Mutating an antibody against an Lrp family regulator

The target is a DNA-binding Lrp family transcriptional regulator from Phyllobacterium, or possibly one domain of it: MKPVFLQLQCAPGKTYEVAKTLFEREIVSELYSTSGEFDLLAKIYIPEDQDIGKFININVLDIAGIARSLTTLTFTAF

The starting antibody Fv, numbered sequentially along each chain: VH: QVQLVQSGAEVAKPGTSVKLSCKASGYGFYLLIIQWVKQRPGQGLEWIGTIYTYDGKTGYAQKFQGKATLTADKSSKTVYMHLSSLASEDSAVYYCARQNVVRPHSRDYWGQGTSVTVSS VL: DIVMTQSHLSMSTSLGDPVSITCKASQDISDKLAWYQQKPGQSPRRLIYSNMPDLIGVPDRFTGSGAGTDFTFTISSVQAEDLAVYYCQQFLGNLYTFGGGTKLEIK

The predicted pose of the binder on its target:
């Protein structure tokens, strides 16, 4: 099971609510607020037998207050 | 909002079998370690076995090899324990409990327990 | 299977006093030891995982220590709600074992 990094841009004033909801889903091992164009950075573990895009749509992007997302796949850990 | 809901009480005759269920709510079922624990009236906790919901890998206490079988169904977010060849010593409360593999210090959650009574 | 031994079946203490409950493993389990509390009529609850309290709902008075074969669970100042049976559990690998339990009684 390899991690996927997800950056989320939240609607104005919604970052805390999105972060709380996502954290409570217990699919995120690490979750940070960030500066720049995105508000949150999440480390998410996805089952190997599932489509990554579909998994994120079903398990993350249904949260109210998310405006954009960017998914970064990982290959090698150093 | 995370819960483990166990199936209802069972009364069974010696030599038969029962299948207990433990249904999880919420997200992240695939990240769970589920353990099953036996407690006879007035007795301590006895570990039966553990299942990783990710790949279905199991481990059993030697005493429960051939007695208990654990399975997981990802689509229903349910773990099952099958108990075979029931005898009077199998009369107990059976708990399921979960912890998260990627957040090991997060609170565990326990089901309410299922009572199994073996009598004629 | 790894045998976990809690030498005291019960202990009696007074409110506000410290108490320590011990657990011994039949082989080296590193720090792979958890402590559980079971209050009368309730499901068990994990308090300590590898000498660290669980993140939510574990009062500061509960601590765990030890490594290898000898482990200690301590309540620094016993409260009335601490009336329970306390179990250690080793979790080395995928094969777990509970200790026999220690009942804490409050005078």
């Amino acid at each position: 099971m390899k991690p996927v990094f997800l950056q989320l841009q939240c609607a104005p004033g919604k970052t805390y609510e999105v972060a709380k909801t996502l954290f409570e889903r217990e699919i995120v091992s690490e979750l940070y607020s960030t500066s720049g164009e995105f508000d949150l950075l999440a480390k998410i573990y996805i089952p190997e037998d599932q489509d990554i895009g579909k998994f994120i749509n079903i398990n993350v992007l249904d949260i109210a207050g998310i405006a954009r997302s960017l998914t970064t796949l990982t290959f090698t850990a150093f | 909002q995370v819960q483990l809901v166990q199936s209802g009480a069972e009364v069974a005759k010696p030599g038969t079998s029962v299948k207990l269920s433990c249904k999880a709510s919420g997200y992240g079922f695939y990240l769970l370690i589920i353990q099953w624990v036996k407690q006879r009236p007035g007795q301590g906790l006895e570990w039966i076995g553990t299942i990783y919901t990710y790949d279905g890998k199991t481990g059993y206490a030697q005493k429960f090899q051939g007695k208990a079988t654990l399975t997981a169904d990802k689509s229903s977010k349910t773990v099952y324990m099958h108990l075979s060849s029931l005898a009077s010593e199998d009369s107990a409360v059976y708990y399921c409990a979960r912890q998260n593999v990627v957040r090991p210090h997060s609170r565990d959650y326990w089901g309410q327990g299922t009572s199994v009574t073996v009598s004629s | 299977d790894i045998v976990m031994t809690q030498s005291h079946l019960s202990m009696s203490t007074s409110l506000g006093d410290p108490v320590s409950i011990t657990c011994k493993a039949s082989q080296d389990i590193s720090d792979k030891l958890a402590w559980y509390q079971q209050k009368p009529g309730q499901s068990p609850r994990r308090l300590i995982y590898s000498n660290m309290p669980d993140l939510i709902g574990v009062p500061d008075r509960f601590t765990g220590s030890g490594a290898g074969t000898d482990f200690t669970f301590t309540i620094s100042s016993v409260q009335a709600e601490d009336l329970a049976v306390y179990y250690c559990q080793q979790f080395l690998g995928n094969l777990y074992t509970f200790g026999g339990g220690t009942k804490l009684e409050i005078k």

All structures and effects on binding here were predicted by computer, and none was measured.

The first design, heavy-chain Y27I + Y30I, likely bound more loosely than the starting antibody, which served as the reference. Heavy-chain Y27 had rested against the target's R25 and N59, while Y30 lay against M1, Y45, P47 and F55 and hydrogen-bonded to the Y45 backbone. The mutant could not be placed reliably, but isoleucine has neither tyrosine's broad ring nor its hydroxyl, which may explain the loss.

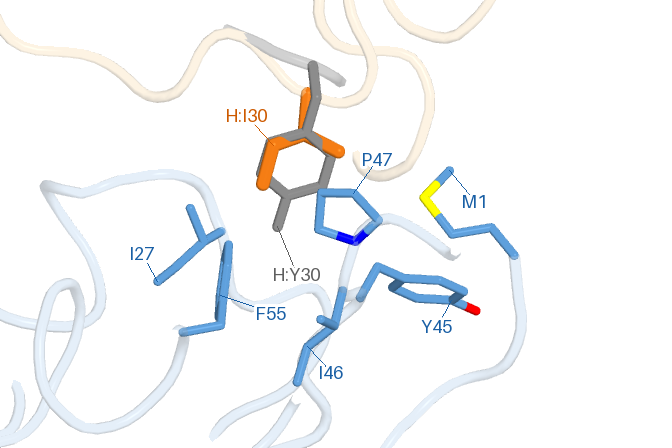
Heavy-chain Y30I laid onto the reference pose near the target's M1, Y45, P47 and F55, with the old side chain gray, the new one orange and target residues blue. Here and below, any dashes link polar atoms that lie close in one sampled model; the discussion ignores those that don't recur across predictions.

Heavy-chain Y27T + L31I + Y54V + N100S was predicted to weaken the interface greatly, leaving no dependable pose. Besides Y27, it replaced L31 and Y54, which both touched the target's M1, and N100, which hydrogen-bonded to the target's E26 backbone. Shorter or differently branched side chains may have fallen short of these partners.

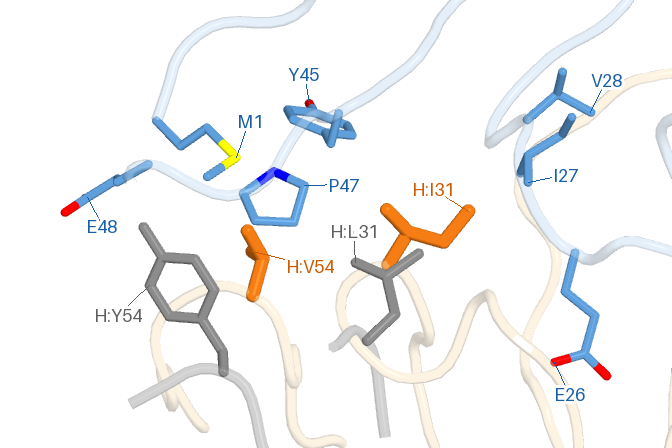
Heavy-chain L31I and Y54V near the target's M1, I27 and P47.

With heavy-chain R103Q + light-chain M52K, the antibody was expected to bind more tightly, and this became the reference. Heavy-chain R103 had hydrogen-bonded to the target's F23 backbone and leaned on F23 and S29. Glutamine kept the F23 contacts, traded S29 for E26 and added a bond to the V28 backbone, as suits an amide that can both donate and accept hydrogen bonds. Heavy-chain N100 also settled against the target's E26, and light-chain L55 against F23. Light-chain position 52 made no lasting contact either way, so Q103 seemed the likelier cause, though it was not tested alone.

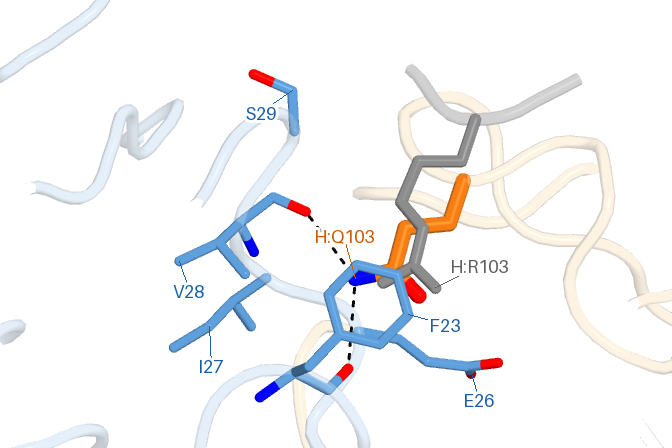
Heavy-chain R103Q beside the target's F23, E26, V28 and S29.

For predicted binding, heavy-chain Y30L + V101L was detrimental. Leucine at 30 reached only the target's P47 and Q50, giving up M1, Y45, F55 and the backbone hydrogen bond. Heavy-chain L101 gained contact with the target's M1, Q103 packed against V28, and K74 formed a salt bridge with D49, but these apparently could not make up for the tyrosine.

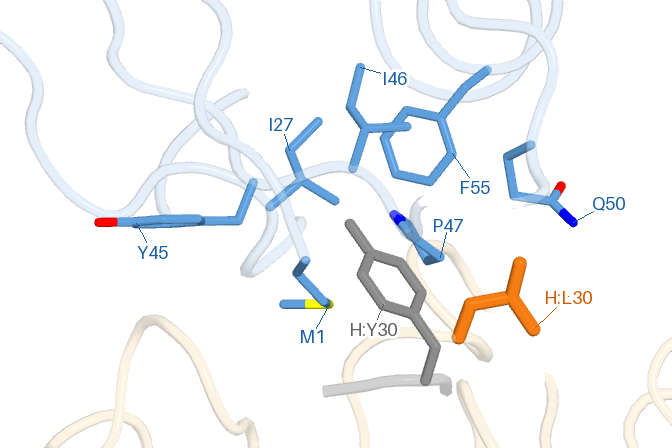
Heavy-chain Y30L among the target's Y45, P47, Q50 and F55.

The call for heavy-chain G28A + Y54F + N100E + light-chain L55E was that binding fell sharply, with no trustworthy pose. Heavy-chain N100 had touched the target's E26, so a glutamate there may have been repelled. Light-chain L55E also put a charge where leucine had met the target's hydrophobic F23. Any effect of the subtler G28A and Y54F was hidden.

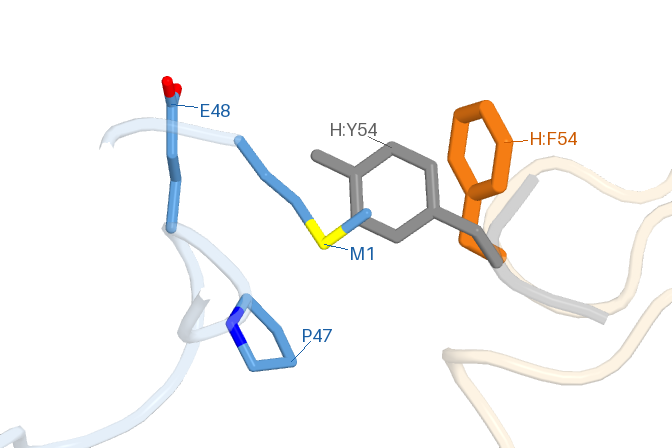
Heavy-chain Y54F laid onto the reference pose near the target's M1, P47 and E48.

Predicted affinity following heavy-chain Y54L + R98N turned out much lower, and the placement was uncertain. Heavy-chain R98 had formed a salt bridge with the target's E26, which a short, neutral asparagine cannot do. Losing that bridge was a plausible cause, as was removing the Y54 ring from the target's M1.

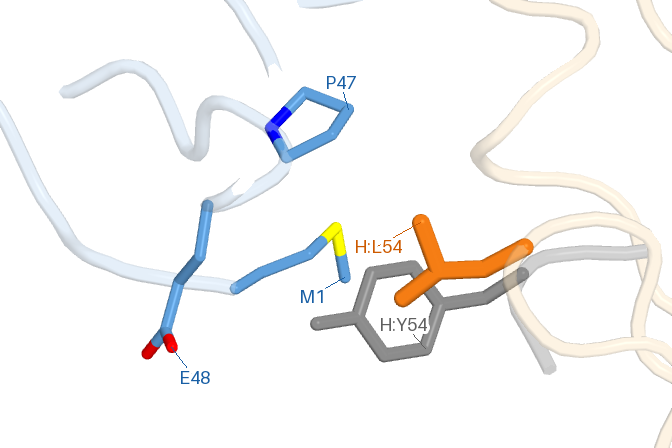
Heavy-chain Y54L near the target's M1, P47 and E48.

Heavy-chain Y27I + G28Q + S106G likely made a far looser binder than the reference, without a credible pose. The glycine and serine had only grazed the target, whereas Y27 had lain against the target's R25 and N59. Losing that ring may have mattered most, though glutamine at 28 could also have crowded the target's I27.

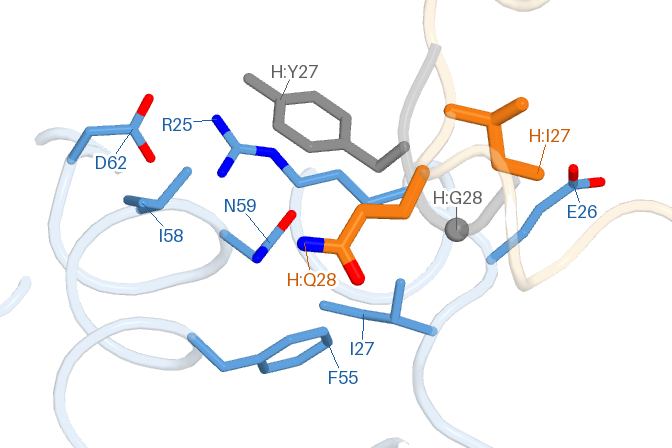
Heavy-chain Y27I and G28Q laid onto the reference pose near the target's R25, I27 and N59.

The model indicated that heavy-chain G28A + N100S + Q103R weakened the interface. Alanine at 28 gained contact with the target's E26, but serine at 100 lost both the packing and the backbone bond to that residue, perhaps because it was too short. The restored arginine also left E26, while bonding to the target's F23 and V28 backbones. The V28 bond was thus not unique to glutamine, and the looser hold on E26 seemed a better explanation.

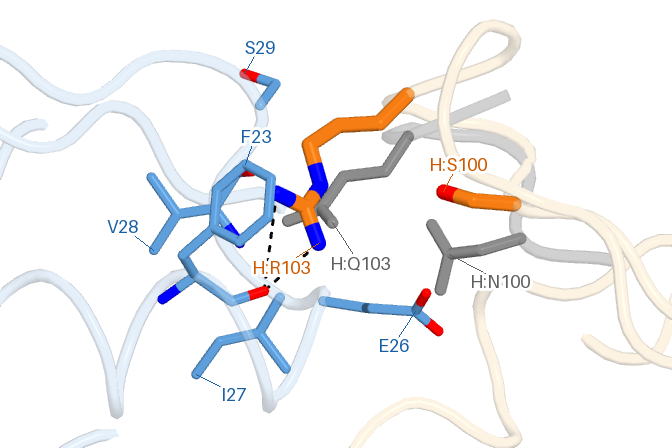
Heavy-chain Q103R and N100S near the target's F23, E26, V28 and S29.

With heavy-chain G28A + Q99N + V101L + S106A, the antibody was predicted to hold the target more firmly, and it became the reference. Where glycine had only brushed the target's I27, the methyl of heavy-chain A28 sat against E26. N99 made no steady contact, while L101 and A106 just skimmed the target's M1 and F23, respectively. Heavy-chain N100 and light-chain L55 lost their packing, so the contacts only partly explained the gain. G28A and V101L had both appeared in poorer designs, a reminder that a group's outcome is no verdict on each member.

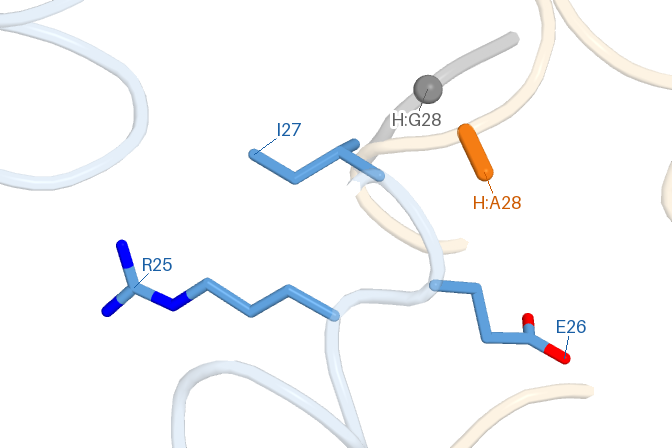
Heavy-chain G28A beside the target's R25, E26 and I27.

As far as modelled binding went, heavy-chain Y30L + L31A + light-chain L33V was very harmful, and no clear pose emerged. Heavy-chain Y30 and L31 had both covered the target's M1, with Y30 also spanning I27, Y45, P47 and F55. Shrinking both probably left this largely hydrophobic patch poorly filled. Light-chain L33 had made no regular contact.

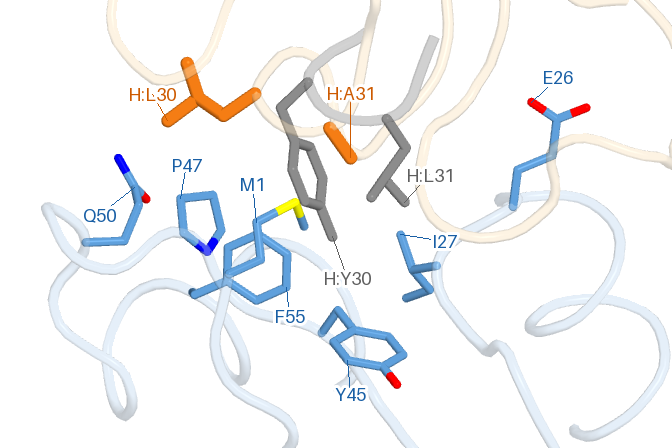
Heavy-chain Y30L and L31A near the target's M1, I27, Y45 and F55.

For heavy-chain Y30L + T53P + light-chain L95R, the prediction was a steep drop in binding, with the pose unresolved. Of the replaced residues, only heavy-chain Y30 had consistently touched the target, so its lost ring and hydrogen bond were again the main suspects. Proline at 53 might also have distorted its loop.

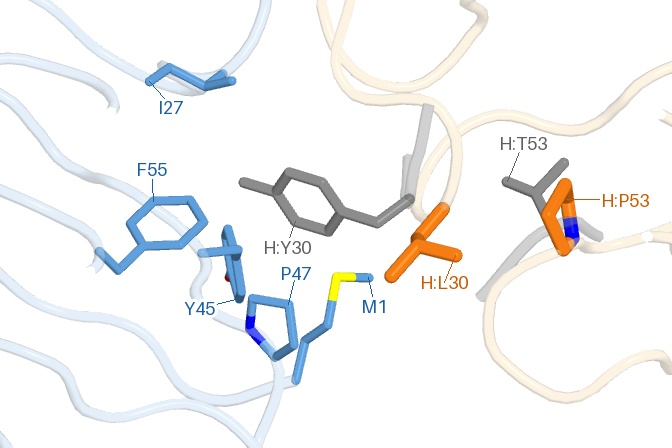
Heavy-chain Y30L and T53P laid onto the reference pose near the target's M1, Y45 and F55.

Computed affinity following heavy-chain L101M + D108G + light-chain L95R came out higher, making this the reference. Methionine at 101 only grazed the target's M1, as leucine had, and the other two positions had no stable contact before or after. The contacts did not explain the improvement. Removing an acid and adding an arginine made the antibody more positive, which might suit the acidic residues around this site, but that is speculation.

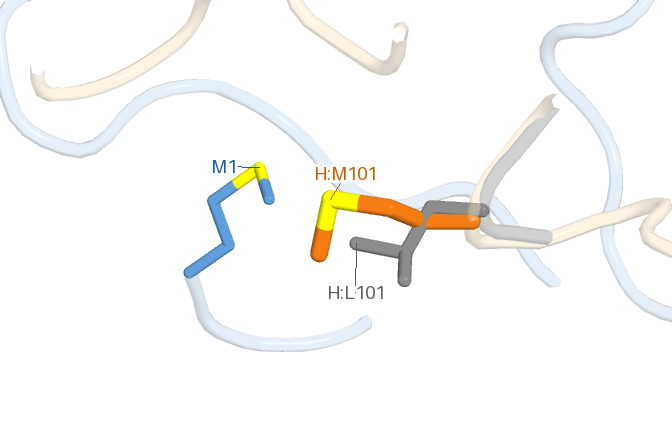
Heavy-chain L101M near the target's M1.

Heavy-chain Y30N + V102L probably bound far more loosely than the reference and could not be positioned with confidence. Asparagine can form hydrogen bonds but offers little surface to the target's I27, P47 and F55. Heavy-chain V102 had nestled against the target's S29 and Y45, where the longer leucine may not have fitted.

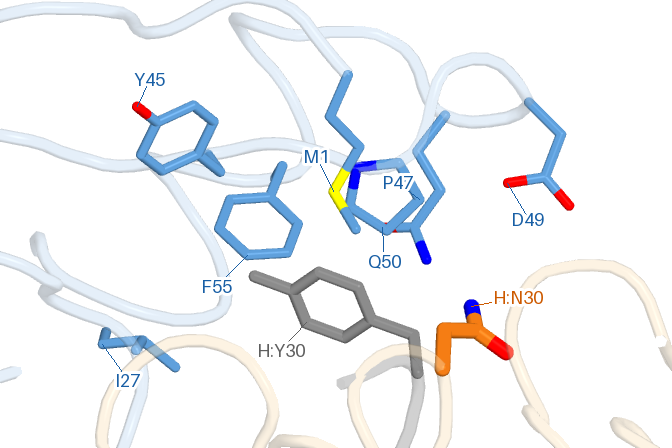
Heavy-chain Y30N near the target's I27, Y45, P47 and F55.

According to the model, heavy-chain Y27G + R98L severely weakened the interface, and no reliable pose remained. In the reference, heavy-chain Y27 hydrogen-bonded to the target's R25 as well as packing against R25 and N59. Glycine left no side chain for either job, and leucine at 98 had no charge to pair with the target's E26.

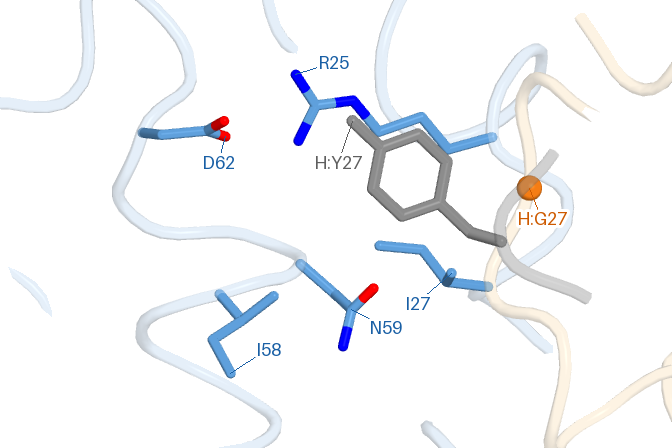
Heavy-chain Y27G near the target's R25, I58 and N59.

With heavy-chain Y27D + L31I + R98N + V102H, the antibody was expected to bind much less well, and its position was unclear. Aspartate might in principle pair with the target's R25, but any such benefit evidently fell short. The design also gave up the salt bridge to the target's E26, reshaped the leucine on M1 and I27, and put a bulkier, polar histidine by S29 and Y45.

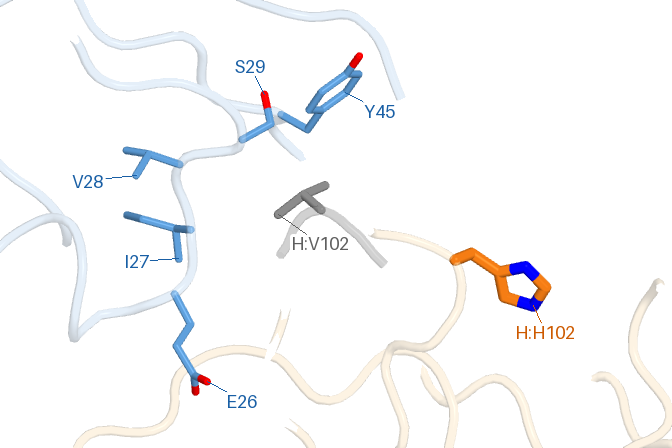
Heavy-chain V102H laid onto the reference pose near the target's V28, S29 and Y45.

In terms of predicted binding, heavy-chain Y30R + R98Y + N100D + V102T was strongly unfavorable, with no convincing pose. Near the target's E26, it removed a positive charge and added a negative one, plausibly turning attraction into repulsion. Arginine at 30 and threonine at 102 also brought polar groups to spots that tyrosine and valine had filled.

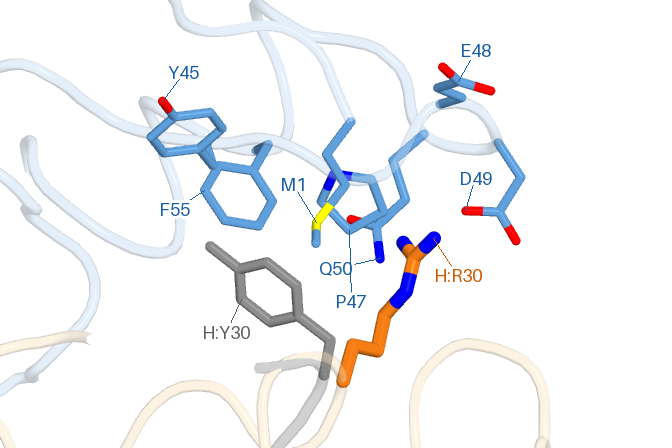
Heavy-chain Y30R laid onto the reference pose near the target's M1, Y45, P47 and F55.

The forecast for heavy-chain Y27I + Y30F + L31R + Y54R was much weaker binding, again without a firm pose. Two arginines replaced side chains that had packed on the target's nonpolar M1, probably a poor match. Phenylalanine kept the ring at 30 but dropped the hydroxyl. With Y27 also gone, the value of that hydroxyl alone remained unknown.

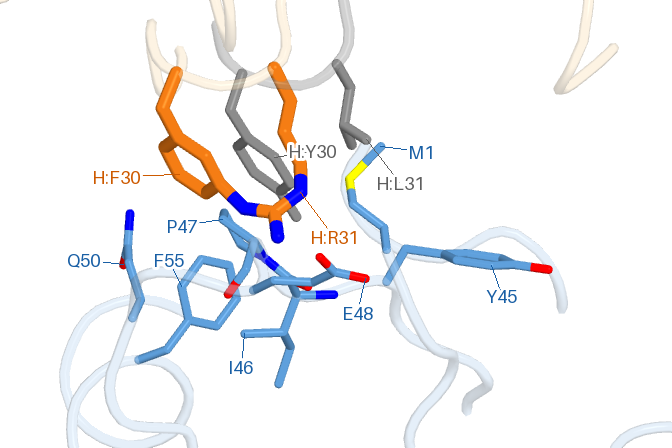
Heavy-chain L31R and Y30F laid onto the reference pose near the target's M1, Y45, P47 and F55.

The best design overall carried heavy-chain G28A + Q99N + V101M + R103Q + S106A + D108G and light-chain M52K + L95R. It was predicted to bind far better than the starting antibody, although confidence in its interface was only moderate.

Its sequence: VH: QVQLVQSGAEVAKPGTSVKLSCKASGYAFYLLIIQWVKQRPGQGLEWIGTIYTYDGKTGYAQKFQGKATLTADKSSKTVYMHLSSLASEDSAVYYCARNNMVQPHARGYWGQGTSVTVSS VL: DIVMTQSHLSMSTSLGDPVSITCKASQDISDKLAWYQQKPGQSPRRLIYSNKPDLIGVPDRFTGSGAGTDFTFTISSVQAEDLAVYYCQQFLGNRYTFGGGTKLEIK

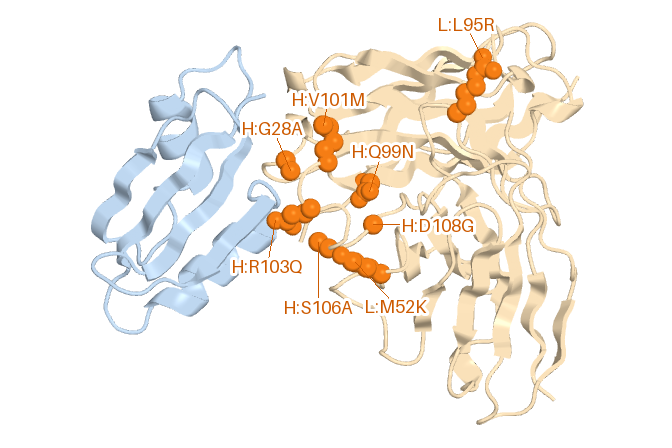
The final complex, with the target pale blue, the antibody pale orange and side chains that differ from the start shown as orange spheres.

The predictions favored an interface carried by the heavy chain, with large aromatic side chains at two positions. Y30 covered the target's M1, I27, P47 and F55 and bonded to the Y45 backbone, while Y27 engaged R25 and N59. Hydrophobic packing came from heavy-chain L31 and Y54 on the target's M1, and from a compact V102 against S29 and Y45.

Around the target's E26, the favored heavy-chain arrangement was a positive R98 for the salt bridge, a neutral N100 for the backbone bond and a small A28 for packing. Q103 touched E26 too, and bonded to the target's F23 and V28 backbones.

The predictions argued against shrinking the tyrosines at heavy-chain 27 and 30, losing the charge at 98, placing acids near the target's E26, or putting charges against its M1 and F23. Since mutations always came in groups, these preferences are inferences. Every predicted gain kept heavy-chain Y27, Y30, L31, Y54, R98, N100 and V102 in place and changed the residues around them.